# Mutating a minibinder against a DjlA N-terminal domain protein

The target was the co-chaperone DjlA N-terminal domain-containing protein from Melioribacter.

Target sequence: MELSLIDRSNYLKGILILIGKDKKLSIKEKNMFKSLGKALGFGEEFCEEVMEDLLENEYLIEEPPRFEKKEIAKLFFKDGLKLALSDGDIHLYELNWLNLVAEKNELDKEWRLYTYNNFKEYYNGFDGNFEIEKILSHQT

Starting minibinder: MKEKYKELLKKYRKYPMRKELAKEVADLYFEYPLGDTTEEELKEAVKRLEEIIERGIKEYEEEQ

Backbone model:
């Protein structure tokens, strides 16, 4: 499955909004973000610019993205869960953003609950693998 | 009840045992997400969240 530039950009920005809740990114979060950006086909300089833009802008104008296919939105929700659970300190901001994106993409409540229950193993740990990479590895 | 639920979801993070509670709170949130939960369900969600917090406080104090 191919990802459009718009979907890739929305995916990257959507993850940044998730992890950037306090306008601060740890070194670990910055590295995870750059790794995701690389997997999505973005250069490191672009990823740094996007992170800098986040720090200078308020979250007031960011709308939850609608992806071209629900499959992409499902991967986003899964990657979002991995990241939100990874530090063992769960914020309402993170949960709410995941729900807003899921609602925008018409992912039902039962699927979200089922997926959450299957992803609880990432609690207080991130395995270094993004769900979106599963479809990107098949593009070549 | 929606505002009370929101307040408790933010409040639990102010306690020193918040990380011990986090999984239970997340479990509850995905059962009763803010956007898709009826008023009757919100009453149950608030009740369960209060119980989670109260239990967490009691256990924390017993370890002191």
């Amino acid at each position: 499955m191919e990802l459009s530039l718009i979907d890739r950009s929305n995916y990257l920005k959507g993850i940044l909004i998730l992890i950037g809740k306090d306008k601060k990114l740890s070194i670990k979060e910055k590295n995870m973000f750059k790794s995701l950006g690389k997997a999505l086909g973005f250069g490191e300089e672009f990823c740094e610019e996007v992170m800098e833009d986040l720090l200078e802008n308020e979250y007031l104008i960011e709308e939850p993205p609608r992806f071209e296919k629900k499959e992409i939105a499902k991967l986003f929700f899964k990657d979002g869960l991995k990241l939100a659970l990874s530090d063992g300190d769960i914020h309402l901001y993170e949960l709410n953003w995941l729900n807003l994106v899921a609602e925008k993409n018409e992912l039902d409540k039962e699927w979200r609950l089922y997926t959450y229950n299957n992803f609880k193993e990432y609690y207080n740990g991130f395995d270094g693998n993004f769900e979106i990479e599963k479809i990107l590895s098949h593009q070549t | 009840m929606k505002e009370k639920y929101k307040e408790l979801l933010k409040k639990y993070r102010k306690y020193p045992m918040r990380k011990e509670l986090a999984k239970e709170v997340a479990d509850l949130y995905f059962e009763y997400p803010l956007g898709d939960t009826t008023e009757e369900e919100l009453k149950e969600a608030v009740k369960r969240l209060e119980e989670i917090i109260e239990r967490g406080i009691k256990e924390y104090e017993e370890e002191q």

Every structure and outcome here reflects a computed view of the interface, not a laboratory measurement.

## Step 1: Ala22→Asn and Gly35→Asn

Binder Ala22, in helix 2, rested against target Ile90 and Tyr123, while loop residue Gly35 grazed target Glu103. The variant probably bound far more strongly, and it became the current lead. Asn22 hydrogen-bonded to target Asp89, and Asn35 lay against Glu103. Neutral amides plausibly suited these acidic neighbors, though neither mutation was tested alone.

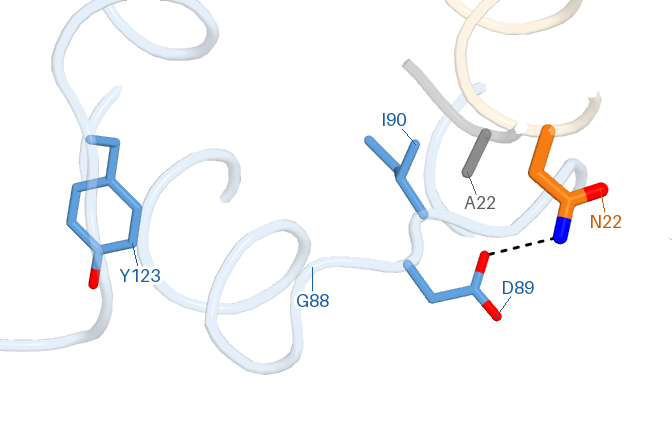
Ala22→Asn near target Asp89, Ile90 and Tyr123, with the old side chain gray, the new one orange and target residues blue. These views use one predicted model apiece and draw its polar contacts as dashes; a bond that most other predictions lack is treated as absent in the text.

## Step 2: Ala26→Phe and Asn35→Thr

Ala26, in helix 2, sat against target Leu95 and Tyr116, and Asn35 against Glu103. With these mutations in place, predicted binding was far weaker than for the current lead. Phe26 reached additional target residues, including Leu85 and Ile90, and Thr35 hydrogen-bonded to Glu103. However, binder Leu9 and Tyr12 lost target Leu92, so the large ring may have shifted the binder.

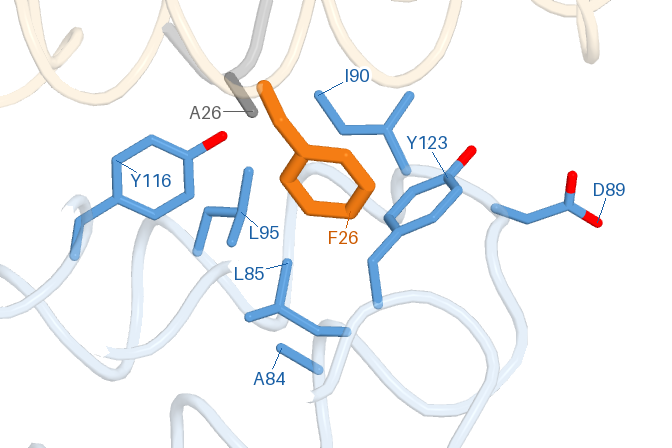
Ala26→Phe among target Leu85, Ile90, Leu95 and Tyr116.

## Step 3: Ala26→Gln and Asn35→Glu

The same two positions, facing target Leu95, Tyr116 and Glu103, received longer polar side chains. Modelled binding got much worse, and no reliable placement emerged. Glutamine may have crowded a snug hydrophobic site, and glutamate may have repelled Glu103.

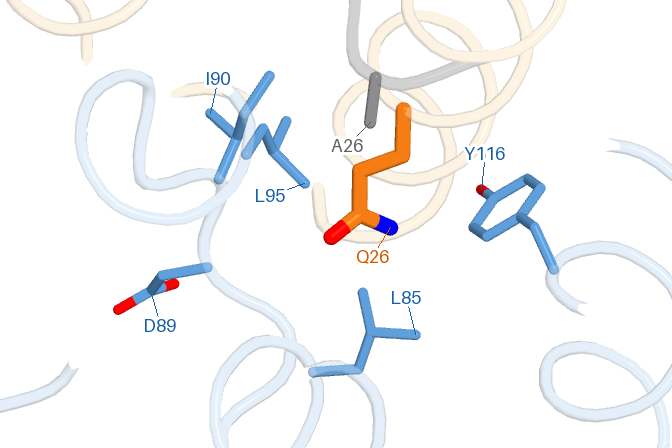
Ala26→Gln near target Ile90, Leu95 and Tyr116.

## Step 4: Arg13→Ala and Tyr15→Leu

Arg13, in helix 1, leaned on target Leu92, while loop residue Tyr15 had no consistent target contact. The pair seemed to help predicted binding and was carried forward. Ala13 still touched Leu92, and Leu15 stayed off the interface. Elsewhere, binder Arg18 gained a salt bridge to target Asp89, and Phe30 reached target Leu113, suggesting an indirect benefit.

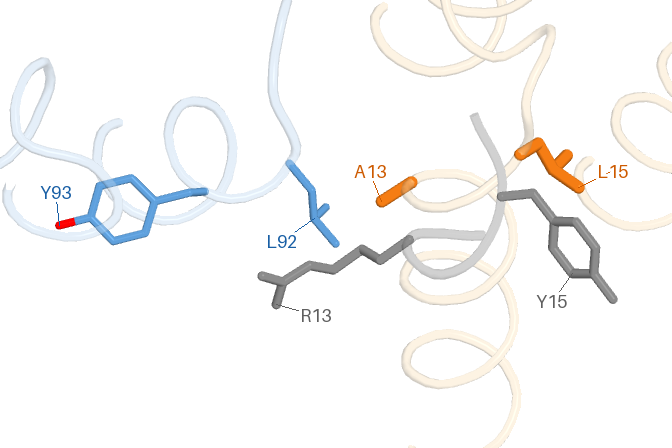
Arg13→Ala and Tyr15→Leu with target Leu92 and Tyr93.

## Step 5: Tyr29→Lys and Pro33→Glu

Tyr29, in helix 2, covered target Leu95 and Asn99 and hydrogen-bonded to Asn96. Loop residue Pro33 touched target Lys109. This variant probably bound far less strongly, and its position was uncertain. Losing either the broad ring or proline's backbone restraint could have been responsible.

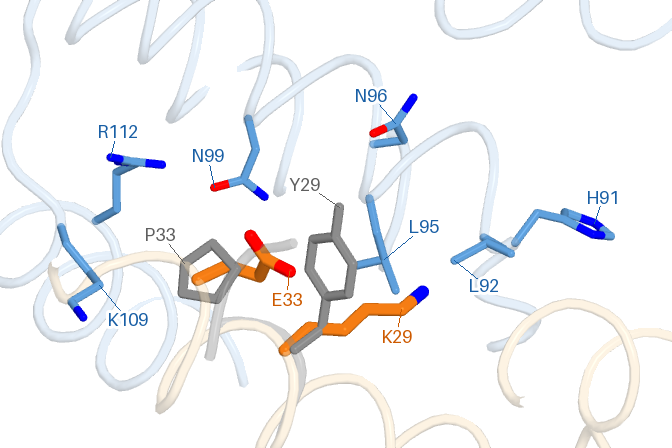
Tyr29→Lys and Pro33→Glu, overlaid on the earlier design's pose, near target Leu95, Asn96, Asn99 and Lys109.

## Step 6: Asp27→Lys and Glu31→Gln

In helix 2, Asp27 hydrogen-bonded to target Tyr116 and formed a salt bridge with Lys120, whereas Glu31 only brushed target Lys109 and Leu113. With both replaced, expected binding was much weaker, and the binder found no dependable fit. Reversing the charge beside Lys120 likely turned attraction into repulsion.

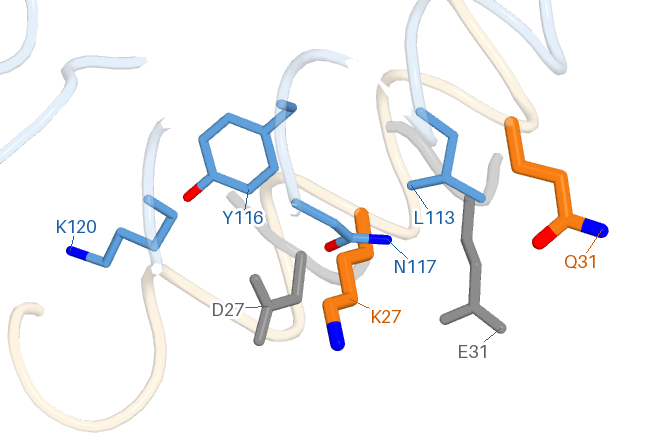
Asp27→Lys and Glu31→Gln near target Leu113, Tyr116 and Lys120.

## Step 7: Tyr29→Leu and Pro33→Leu

Leucines replaced the tyrosine over target Leu95, Asn96 and Asn99 and the proline beside Lys109. Computed binding got far worse, with no settled arrangement. Hydrophobicity alone apparently could not replace the tyrosine's ring and hydroxyl, the proline's rigidity, or both.

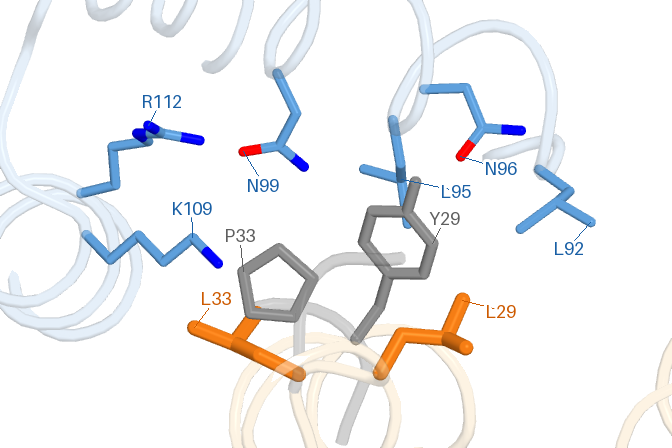
Tyr29→Leu and Pro33→Leu near target Leu95, Asn96, Asn99 and Lys109.

## Step 8: Tyr29→Ile and Asn35→Glu

Tyr29, spanning target Leu95, Asn96 and Asn99, now changed alongside Asn35, the neighbor of target Glu103. The pair seemed to hurt predicted binding greatly. Ile29 kept only Leu95, while Glu35 put one acid against another. Either change could have been costly.

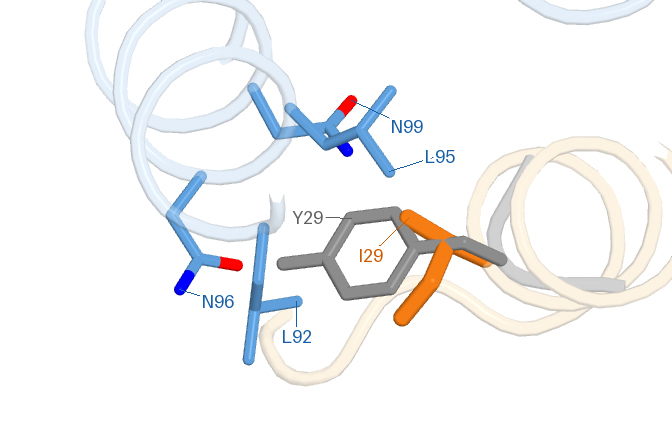
Tyr29→Ile with target Leu95, Asn96 and Asn99.

## Step 9: Arg18→His and Asp27→Lys

Both original residues made salt bridges, loop residue Arg18 with target Asp89 and Asp27 with target Lys120. The variant probably bound much less strongly and could not be placed with confidence. Lys27 was shared with step 6, strengthening the suspicion of charge repulsion.

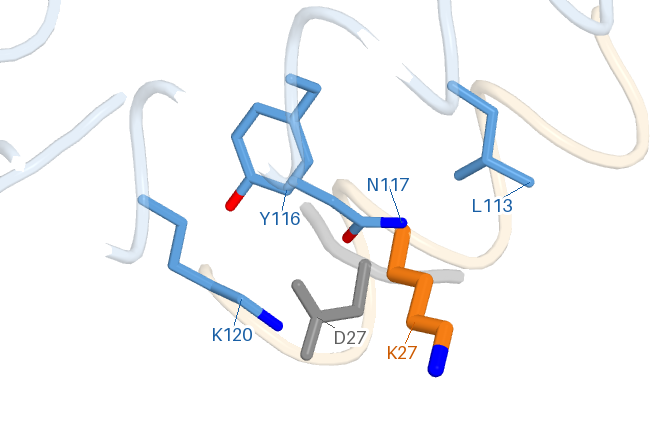
Asp27→Lys near target Tyr116 and Lys120.

## Step 10: Lys19→Arg and Lys23→Met

In helix 2, Lys19 touched target Asp89, and Lys23 lay on target Tyr123. With these mutations in place, predicted binding was about the same, so the current lead stayed. Arg19 added target Gly88, and Met23 traded Tyr123 for Leu85, Asp89, Tyr116 and Lys120. Binder Arg18 lost its salt bridge, and gains and losses may have balanced.

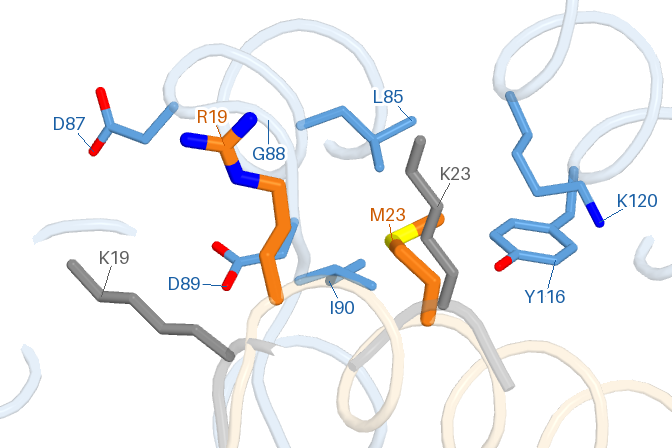
Lys19→Arg and Lys23→Met near target Leu85, Asp89, Tyr116 and Lys120.

## Step 11: Phe30→Tyr and Glu41→Tyr

Phe30, in helix 2, nestled among target Phe77, Leu81, Leu95, Leu113 and Tyr116. Glu41, in helix 3, formed a salt bridge with target Lys109. Modelled binding became far worse. Tyr30 lost Leu81, perhaps because its hydroxyl suited the oily pocket poorly, and Tyr41 made no lasting target contact.

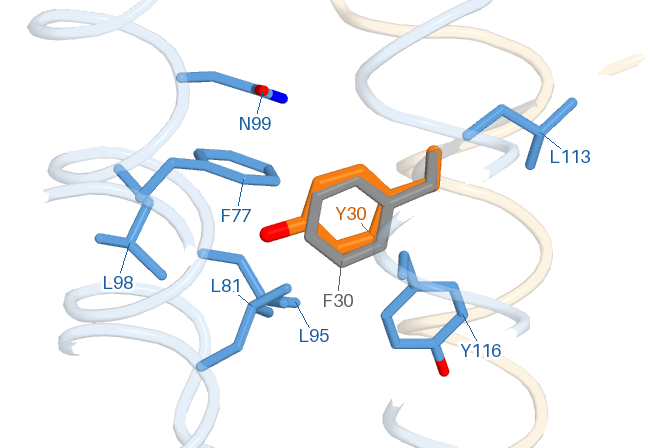
Phe30→Tyr among target Phe77, Leu81, Leu95, Leu113 and Tyr116.

## Step 12: Asn22→Trp and Ala26→Lys

In the current lead, Asn22 only skimmed target Asp89, Ile90 and Tyr123, while Ala26 fitted against Leu95 and Tyr116. These mutations seemed to hurt predicted binding badly, leaving the complex poorly defined. Two bulky side chains on one helix face may have held the partners apart.

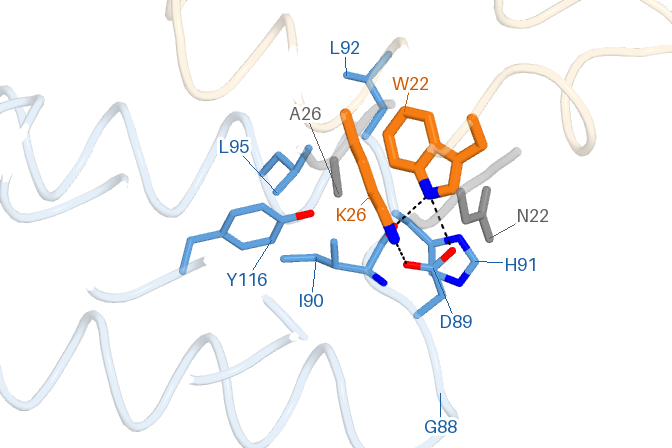
Asn22→Trp and Ala26→Lys near target Asp89, Ile90, Leu95 and Tyr116.

## Step 13: Lys23→Gly and Phe30→Leu

Lys23 rested on target Tyr123, and Phe30 occupied the target's hydrophobic pocket. The variant probably bound far less strongly, and no convincing orientation was found. Glycine may have loosened helix 2, and leucine may have underfilled the pocket.

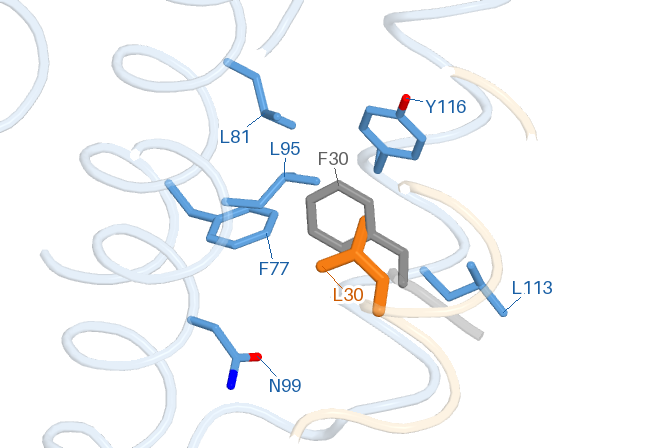
Phe30→Leu among target Phe77, Leu81, Leu95 and Tyr116.

## Step 14: Arg18→Ser and Thr37→Asn

Arg18 paired with target Asp89, while Thr37, in the loop after helix 2, had no regular target contact. With these mutations in place, predicted binding was stronger, making this the current lead. Ser18 gave up the salt bridge, but Asn37 hydrogen-bonded to target Lys109, and binder Lys19 to the backbone of target Asp87. The new bonds may have outweighed the loss.

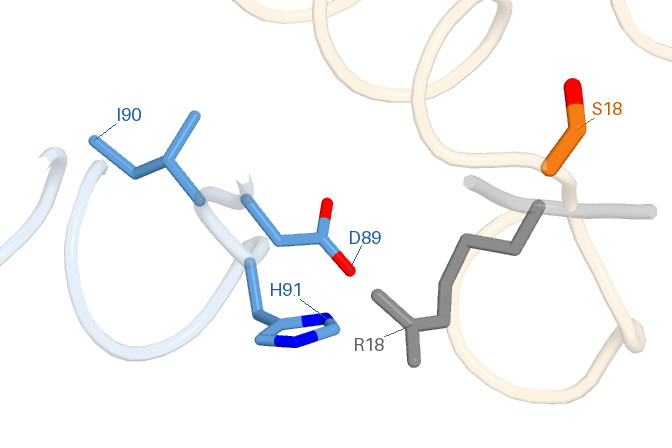
Arg18→Ser near target Asp89, Ile90 and His91.

## Step 15: Phe30→Leu and Glu41→Asp

Smaller side chains replaced Phe30 in the target's hydrophobic pocket and Glu41 opposite target Lys109. Expected binding got much worse. Leu30 kept target Leu95 and Tyr116 and added Arg112, but lost Phe77, Leu81 and Leu113. Asp41 scarcely reached Lys109. Both replacements appeared too short.

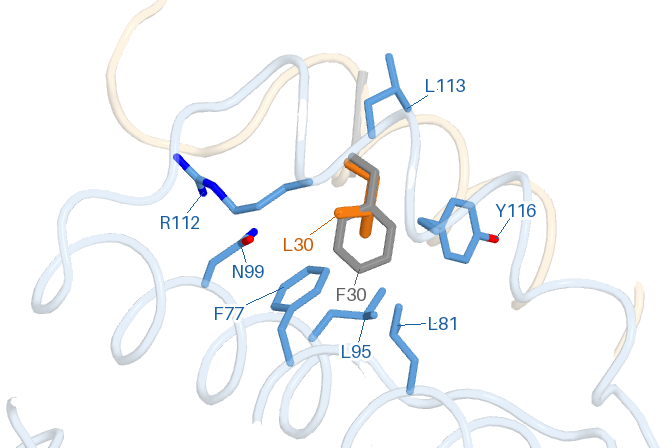
Phe30→Leu with target Phe77, Leu81, Leu95, Arg112, Leu113 and Tyr116.

## Step 16: Ala13→Phe and Lys23→Tyr

Ala13 touched target Leu92, and Lys23 touched target Tyr123. The pair seemed to hurt predicted binding. Phe13 added target His91 and Leu95, and Tyr23 kept Tyr123, but binder Lys19 lost its hydrogen bond to Asp87 and its contact with Asp89. The rings may have nudged the binder away from that target loop.

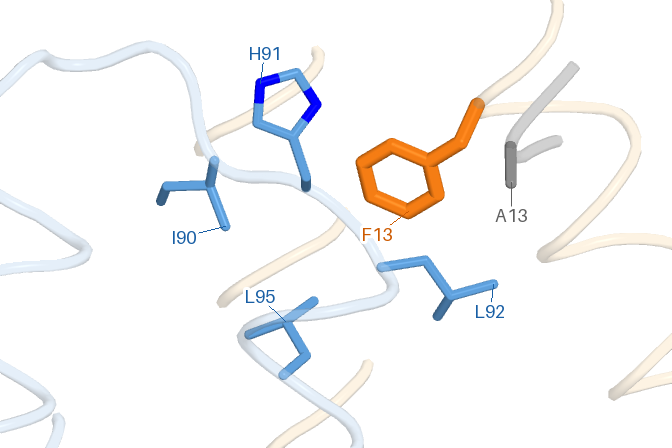
Ala13→Phe near target His91, Leu92 and Leu95.

## The final design

The best design came from step 14 and was predicted to bind far better than the starting minibinder, with a confidently modelled interface. It carried Arg13→Ala, Tyr15→Leu, Arg18→Ser, Ala22→Asn, Gly35→Asn and Thr37→Asn.

Final sequence: MKEKYKELLKKYAKLPMSKELNKEVADLYFEYPLNDNTEEELKEAVKRLEEIIERGIKEYEEEQ

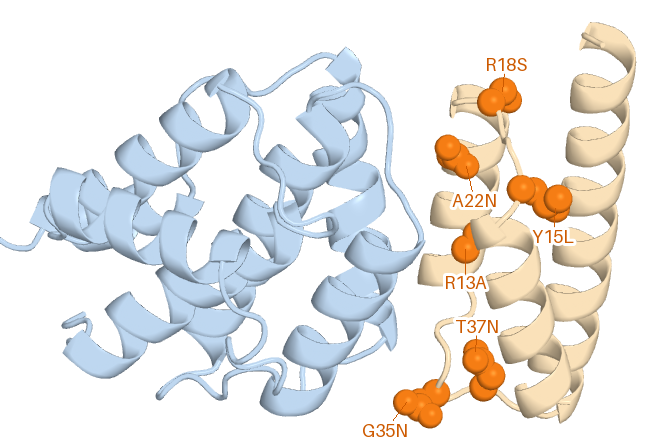
The final complex, with the target pale blue, the binder pale orange and side chains that differ from the start as orange spheres.

## What this target wants from a binder

Mutations came in pairs, so individual preferences remained inferences. The predictions favored an interface built on helix 2: phenylalanine at 30 in the pocket around target Phe77 and Leu81, small alanine at 26 against Leu95 and Tyr116, tyrosine at 29 reaching Asn96, and aspartate at 27 facing Lys120.

Around that core, they favored asparagines at 22, 35 and 37, near target Asp89, Glu103 and Lys109 respectively. Lys109 also suited proline at 33 and the reach of glutamate at 41. At the other end, they favored alanine at 13 beside target Leu92 and a long basic side chain at 19 beside Asp89.

The predictions disfavored enlarging 26, replacing the rings at 29 or 30, and placing like charges together at 27 or 35. Extra contacts from bulky side chains did not by themselves improve predicted binding.